# Reading the interface between a nanobody and acyl carrier protein

The target is acyl carrier protein from Bacillaceae: MDKTDLRDKVIEKVNEVLYEKVSREDSTNLLKRGLDSISFIRIIVLLEDELEIEIEDDDILLENFNSVDTICNLISKYIVDE

The starting binder is a nanobody, numbered sequentially along its chain: QVQLQESGGGLVQAGGSLRLSCAASGNSFDTGNMGWYRQAPGKEREFVAAINWIGQTKYADSVKGRFTISRDNAKNTVYLQMNSLKPEDTAVYYCASNFGEYWGQGTQVTVSS

In silico complex, binder last:
Amino acid sequence: MDKTDLRDKVIEKVNEVLYEKVSREDSTNLLKRGLDSISFIRIIVLLEDELEIEIEDDDILLENFNSVDTICNLISKYIVDE
Amino acid sequence: QVQLQESGGGLVQAGGSLRLSCAASGNSFDTGNMGWYRQAPGKEREFVAAINWIGQTKYADSVKGRFTISRDNAKNTVYLQMNSLKPEDTAVYYCASNFGEYWGQGTQVTVSS
Repeated sequence: MDKTDLRDKVIEKVNEVLYEKVSREDSTNLLKRGLDSISFIRIIVLLEDELEIEIEDDDILLENFNSVDTICNLISKYIVDE
Repeated sequence: QVQLQESGGGLVQAGGSLRLSCAASGNSFDTGNMGWYRQAPGKEREFVAAINWIGQTKYADSVKGRFTISRDNAKNTVYLQMNSLKPEDTAVYYCASNFGEYWGQGTQVTVSS
């Protein structure tokens, strides 16, 4: 899986839970788009299921999920690039 | 903000071994997924091996059983142990992180017959 494919999957899952959707061009400030402590956990569950990964508790912090780019970088710790 | 420094390249006879190192600076989000790529003269850059933060690995078919990737998270350093080297392994070896967003300058590996 390459970075573009990962980014698209993350956008898809974020948009399942946010009222104000993100796009490839505008994918920051998720807290301002309605991300909160409930929807944040939902995004984690969706991503863990989609990618078949288990994110470590130390990385499960709301501030780590405020942009698609930061989420992608966090997830890259748990996947293997080809 | 992210810097990758390869070392350990050189000249070795066929059947020999080398150990490459890649020291990374940056947080675990930018350097949690690391890999080695190589480029021989006149060829495209190709994947060699990758490792994630929790130690899962992947190898190109051409190096399986001969090369081993590993990492030391405390030193933020990734290693490539290359055994049973062949002249076909001659290339510049690049360390990369975060799906190739960051690259080192490369280290030359030359395997003589």

Every structure and binding outcome here comes from computation rather than measurement.

## 1. W53Y

The binder's Trp53, in CDR2, rests against the target's Lys77, and their backbones share a hydrogen bond. Can tyrosine do the same job?

Result: W53Y is predicted to destabilize the complex, so the starting design remains the running best. No reliable binding geometry emerges, but the smaller ring may cover Lys77 less well.

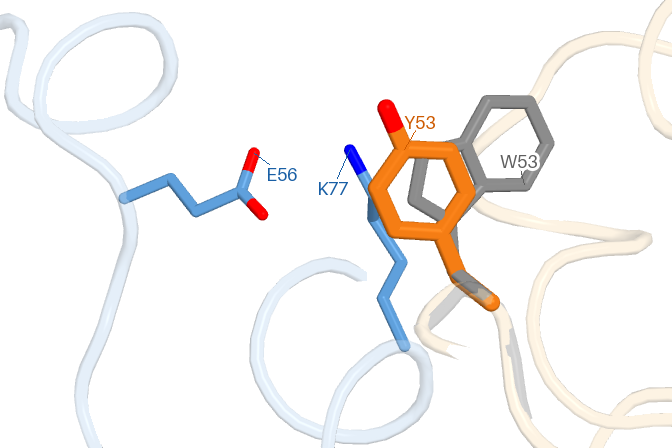
W53Y near the target's Glu56 and Lys77, with the old side chain gray, the new one orange and target residues blue. Here and below, any dashes link polar atoms that lie close in one sampled model; the text follows the consensus of the predictions, so the two can differ.

## 2. Q56K

Gln56 in CDR2 only grazes the target's Tyr78 and Val80. What does a positive charge do here?

Result: Predicted affinity decreases. The design's placement is uncertain, and glutamine's faint contacts do not explain the loss.

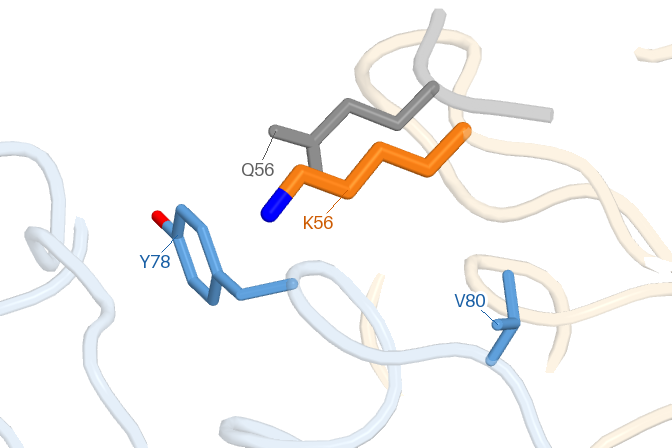
Q56K beside the target's Tyr78 and Val80.

## 3. G32Y and W53Y

Gly32 in CDR1 brushes the target's Ser76 and Lys77, while Trp53 lies against Lys77. How does tyrosine at both positions fare?

Result: This design is expected to be a much weaker binder, with no dependable pose. The drop exceeds that of W53Y alone, suggesting that G32Y adds a cost.

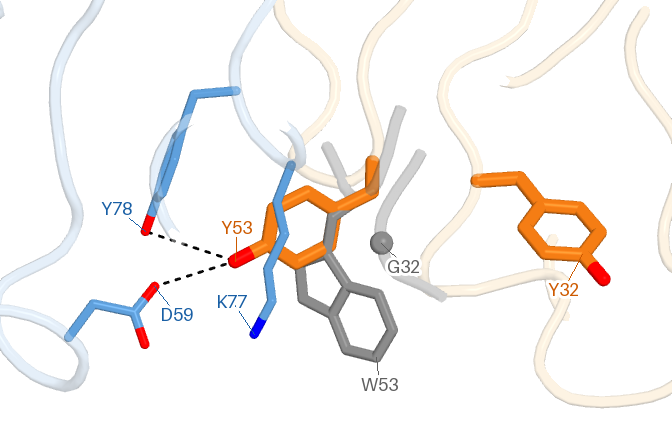
W53Y and G32Y with the target's Asp59, Lys77 and Tyr78.

## 4. G32Y

Here only Gly32 changes, at its light contact with the target's Ser76 and Lys77. What happens with Trp53 left in place?

Result: The design underperforms badly in silico and cannot be placed with confidence. Tyrosine may crowd the target's helix, or CDR1 may need glycine's backbone flexibility.

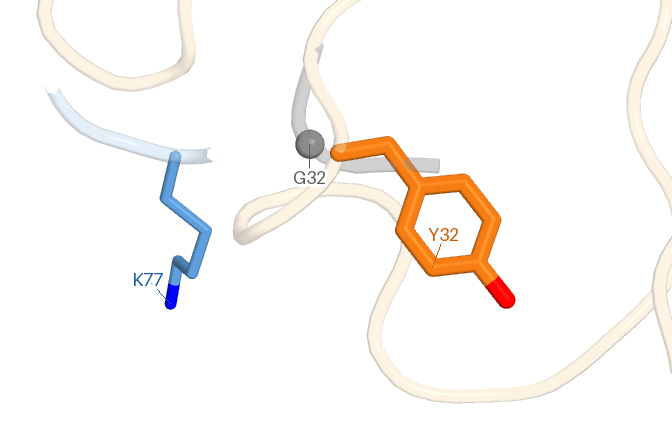
G32Y laid onto the earlier design's pose, near the target's Lys77.

## 5. F29K

Phe29 in CDR1 spreads across the target's Asn64, Thr70, Asn73, Leu74 and Lys77. How does lysine compare?

Result: F29K is expected to be a weaker binder. Its pose is unresolved, but a flexible, charged chain probably replaces the ring's broad nonpolar surface poorly, especially near the target's positive Lys77.

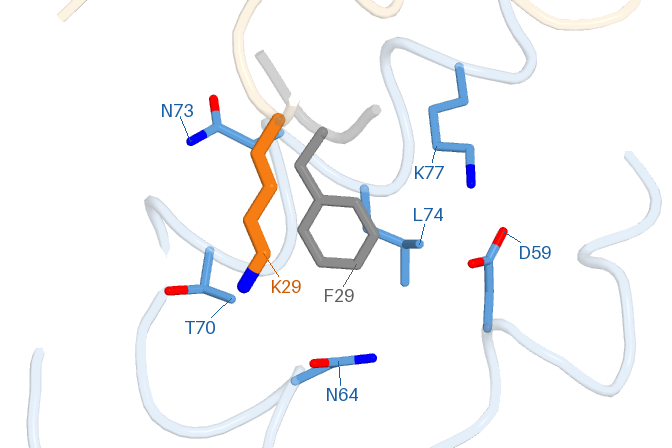
F29K among the target's Asn64, Thr70, Asn73, Leu74 and Lys77.

## 6. N33W and T57M

Asn33 in CDR1 sits against the target's Ser76 and hydrogen-bonds to the backbones of Ser76 and Ile79. Thr57 in CDR2 skims the target's Val80. What do larger, more hydrophobic residues bring?

Result: Predicted affinity decreases sharply, and no trustworthy pose is found. Tryptophan may be too bulky here, though the two changes cannot be separated.

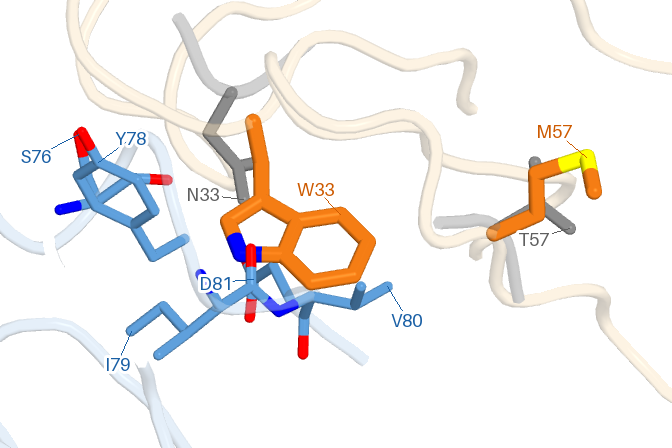
N33W and T57M laid onto the earlier design's pose, near the target's Ser76, Ile79 and Val80.

## 7. F99L

Phe99 in CDR3 nestles among the target's Lys3, Leu6, Ser76, Ile79 and Asp81. Which suits this site, the ring or a branched chain?

Result: F99L is predicted to stabilize the complex and joins the running best. Leu99 keeps contact with Lys3, Ser76 and Ile79. The binder's Asn98 gains a hydrogen bond to Ser76, while its Asn52 loses contact with Lys77. A smaller hydrophobe may let CDR3 settle more comfortably.

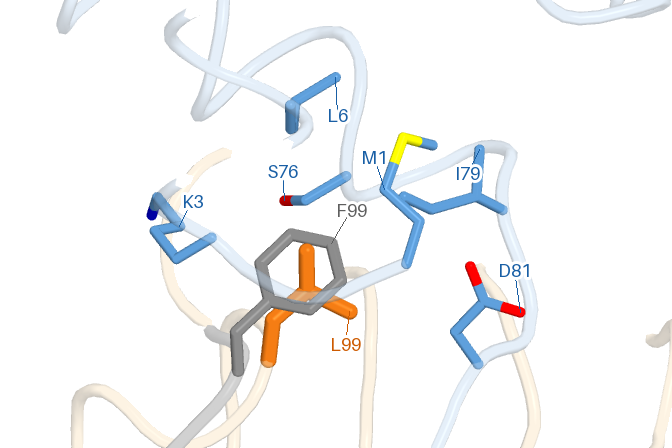
F99L with the target's Lys3, Leu6, Ser76, Ile79 and Asp81.

## 8. G32Y with Leu99 in place

In the new running best, Gly32 makes only glancing contact with the target's Lys77. How does tyrosine fare in this setting?

Result: Predicted affinity again decreases steeply, without a reliable pose. The repeat suggests a local need for glycine's size or flexibility.

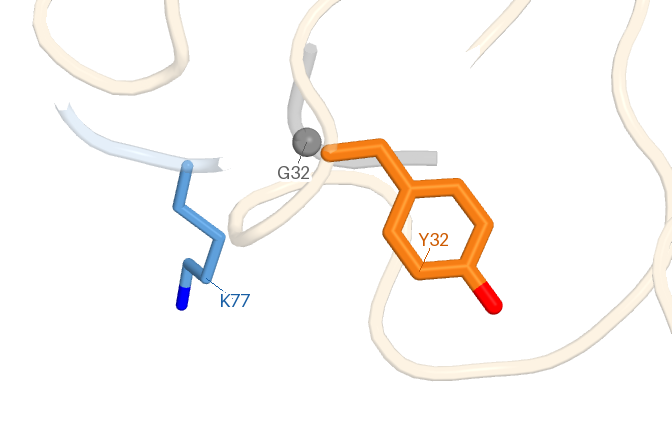
G32Y laid onto the earlier design's pose, beside the target's Lys77.

## 9. Q56K and G100R

Gln56 lightly touches the target's Tyr78 and Val80, and Gly100 in CDR3 has no lasting target contact. What follows when both become positively charged?

Result: The pair outperforms the running best in silico, and both changes are carried forward. Lys56 leans on Val80, while Arg100 and the binder's framework Tyr37 hydrogen-bond to the backbone of the target's Glu82. The binder's Asn33 loses its hold on Ser76, and its Asn52 leaves Val80. Positive charge plausibly suits the target's acidic tail, but this design cannot apportion the credit.

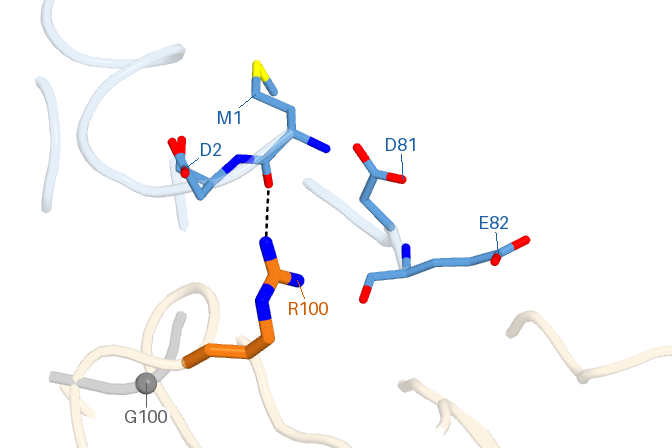
G100R with the target's Met1, Asp2, Asp81 and Glu82.

## 10. I51V and N52L

In CDR2, Ile51 has slight contact with the target's Val80. Asn52 rests on the target's Tyr78 and hydrogen-bonds to its backbone. How do valine and leucine serve?

Result: The pair is predicted to destabilize the complex greatly, leaving its geometry uncertain. Leucine's side chain cannot hydrogen-bond, a plausible cause, although I51V may contribute.

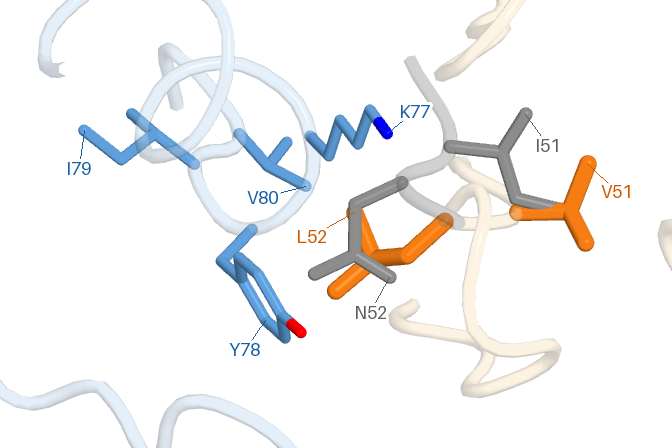
N52L and I51V near the target's Lys77, Tyr78, Ile79 and Val80.

## 11. D30H and N33Y

Asp30 in CDR1 now just reaches the target's Asn73, and Asn33 hydrogen-bonds to the backbone of the target's Ile79. What is the effect of a ring at each position?

Result: The design underperforms in silico. His30 stays marginal, while Tyr33 meets Val80 and hydrogen-bonds to the Asp81 backbone. The binder's Phe29 loses contact with Lys77. A large ring at 33 may shift CDR1, but neither change is isolated.

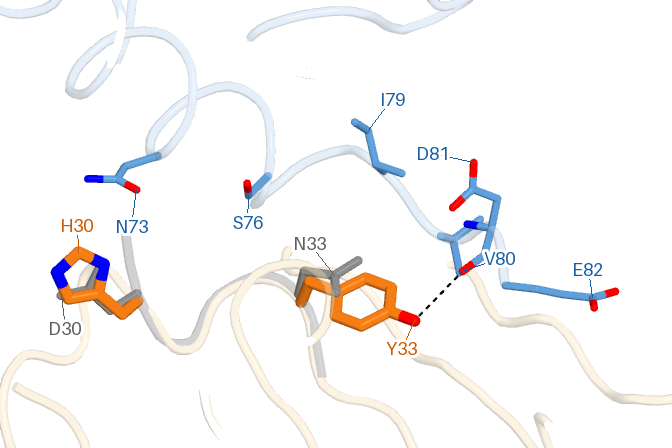
N33Y and D30H with the target's Asn73, Ile79, Val80 and Asp81.

## 12. R100Y

The binder's Arg100 hydrogen-bonds to the backbone of the target's Glu82. What if it becomes a neutral, polar aromatic?

Result: Predicted affinity decreases. Tyr100 lies against the target's Asp2 and Glu82 and hydrogen-bonds to the Asp81 and Glu82 backbones. The binder's Asn52 regains Val80, but its Tyr37 loses the bond to Glu82. Among these acidic residues, charge seems to matter more than added contact.

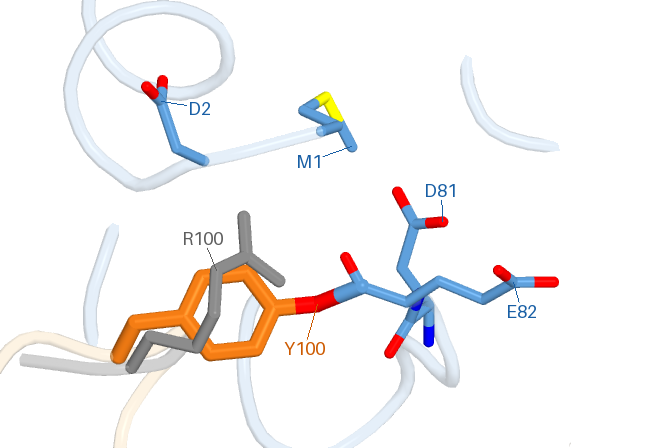
R100Y with the target's Met1, Asp2, Asp81 and Glu82.

## 13. R100V

The same Arg100, bonded to the target's Glu82 backbone, now becomes valine. How does a short hydrophobe compare?

Result: R100V is expected to be a far weaker binder. Val100 makes no persistent target contact, and Tyr37 again loses its bond to Glu82. Tyrosine retains reach and hydrogen bonding, whereas valine gives these up along with the charge, which may explain the larger drop.

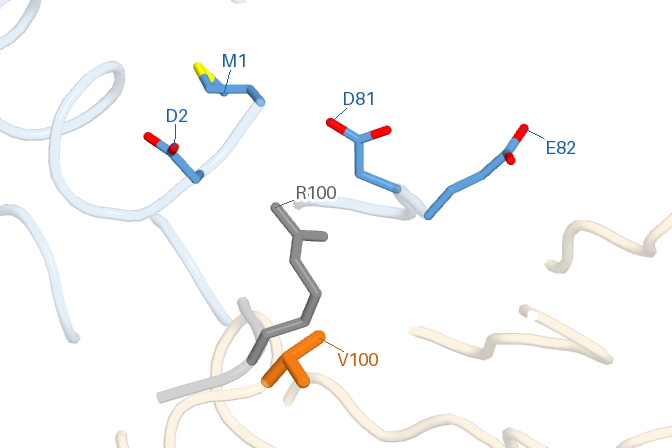
R100V near the target's Met1, Asp2, Asp81 and Glu82.

## 14. D30S

The binder's Asp30 sits at the fringe of the target's Asn73. What does a smaller, uncharged residue do?

Result: Predicted affinity is essentially unchanged, and the running best keeps Asp30. Ser30 has no stable target contact, so this position appears to contribute little.

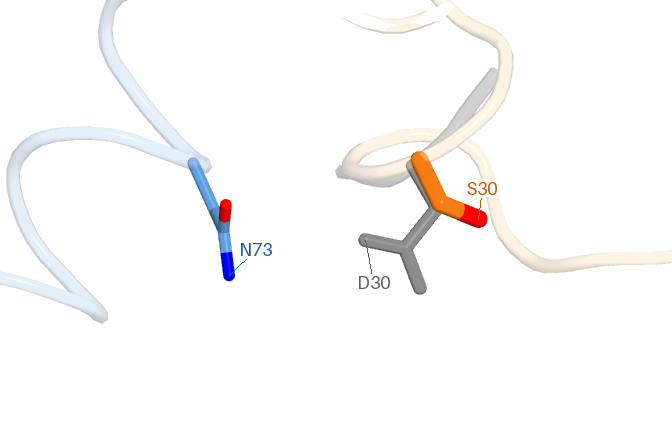
D30S near the target's Asn73.

## 15. A50L

Ala50 in CDR2 is in faint contact with the target's Val80 and Asp81. How does a larger hydrophobe fit?

Result: A50L is predicted to destabilize the complex. Leu50 does press against Val80, but the target's Glu82 loses its backbone hydrogen bond with the binder's Tyr37 and its salt bridge with the binder's Lys58. The added bulk probably displaces the target's tail.

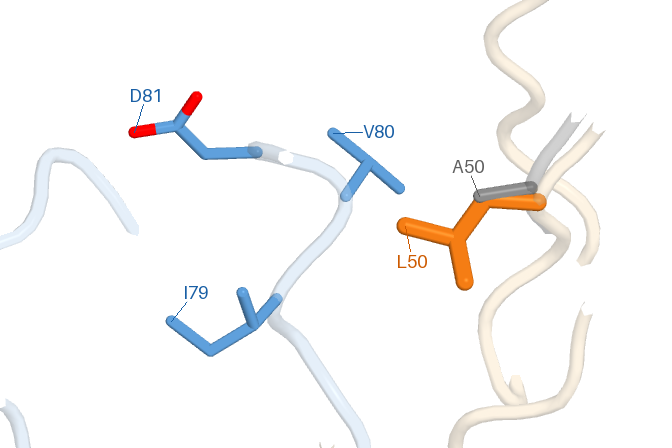
A50L beside the target's Ile79, Val80 and Asp81.

## 16. N33P

The binder's Asn33 hydrogen-bonds to the backbone of the target's Ile79. What happens with proline, which cannot donate a hydrogen bond?

Result: Predicted affinity increases, and N33P is kept. Pro33 fits against the target's Ser76 and Asp81. The binder's Thr31, Tyr37 and Asn52 gain contact with Lys77, Glu82 and Ile79, respectively, while its Phe29 withdraws from Asn73, Leu74 and Lys77. A compact, rigid residue may shape CDR1 to this surface better than asparagine or a large aromatic.

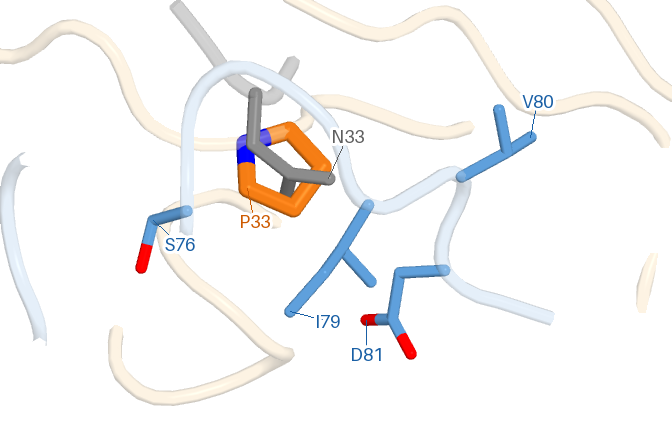
N33P with the target's Ser76, Ile79, Val80 and Asp81.

## The final design

The best design overall combines N33P, Q56K, F99L and G100R. It is expected to be a much stronger binder than the start, though its modelled interface is only moderately certain.

Its sequence is: QVQLQESGGGLVQAGGSLRLSCAASGNSFDTGPMGWYRQAPGKEREFVAAINWIGKTKYADSVKGRFTISRDNAKNTVYLQMNSLKPEDTAVYYCASNLREYWGQGTQVTVSS

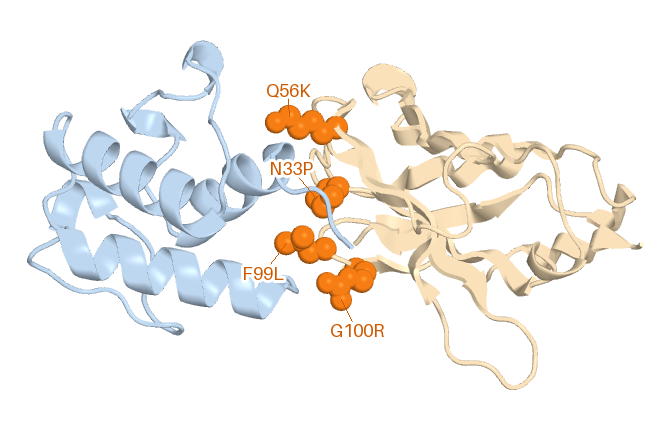
The final complex, with the target pale blue, the binder pale orange and side chains that differ from the start as orange spheres.

## What this target wants

The predictions favor a binder that grips the target from Ser76 to Glu82 and reaches its nearby N-terminus. In CDR2, Trp53 and Ile54 offer nonpolar surface to the target's Lys77 and Tyr78, while the polar Asn52 hydrogen-bonds to the Tyr78 backbone. In CDR1, the predictions prefer glycine at 32 and a compact proline at 33. In CDR3, they prefer a medium-sized hydrophobe, Leu99, beside the target's Lys3 and Leu6.

Complementary charges complete the modelled interface. The binder's Arg100 forms a salt bridge with Asp81 and hydrogen-bonds to the Met1 backbone, its Lys58 pairs with Glu82, and its Glu101 pairs with Lys3. The binder's framework Tyr37 and Phe47 also support Glu82. Lys56 has no demonstrated benefit of its own, and position 30 looks tolerant of serine.

The predictions disfavor bulk at binder positions 32 and 50, and probably large aromatics at 33. They also argue against tyrosine at 53, neutral replacements for Arg100 and, in the starting design, lysine at 29. New contacts alone are a poor guide, particularly when they cost the binder its hold on the target's acidic tail.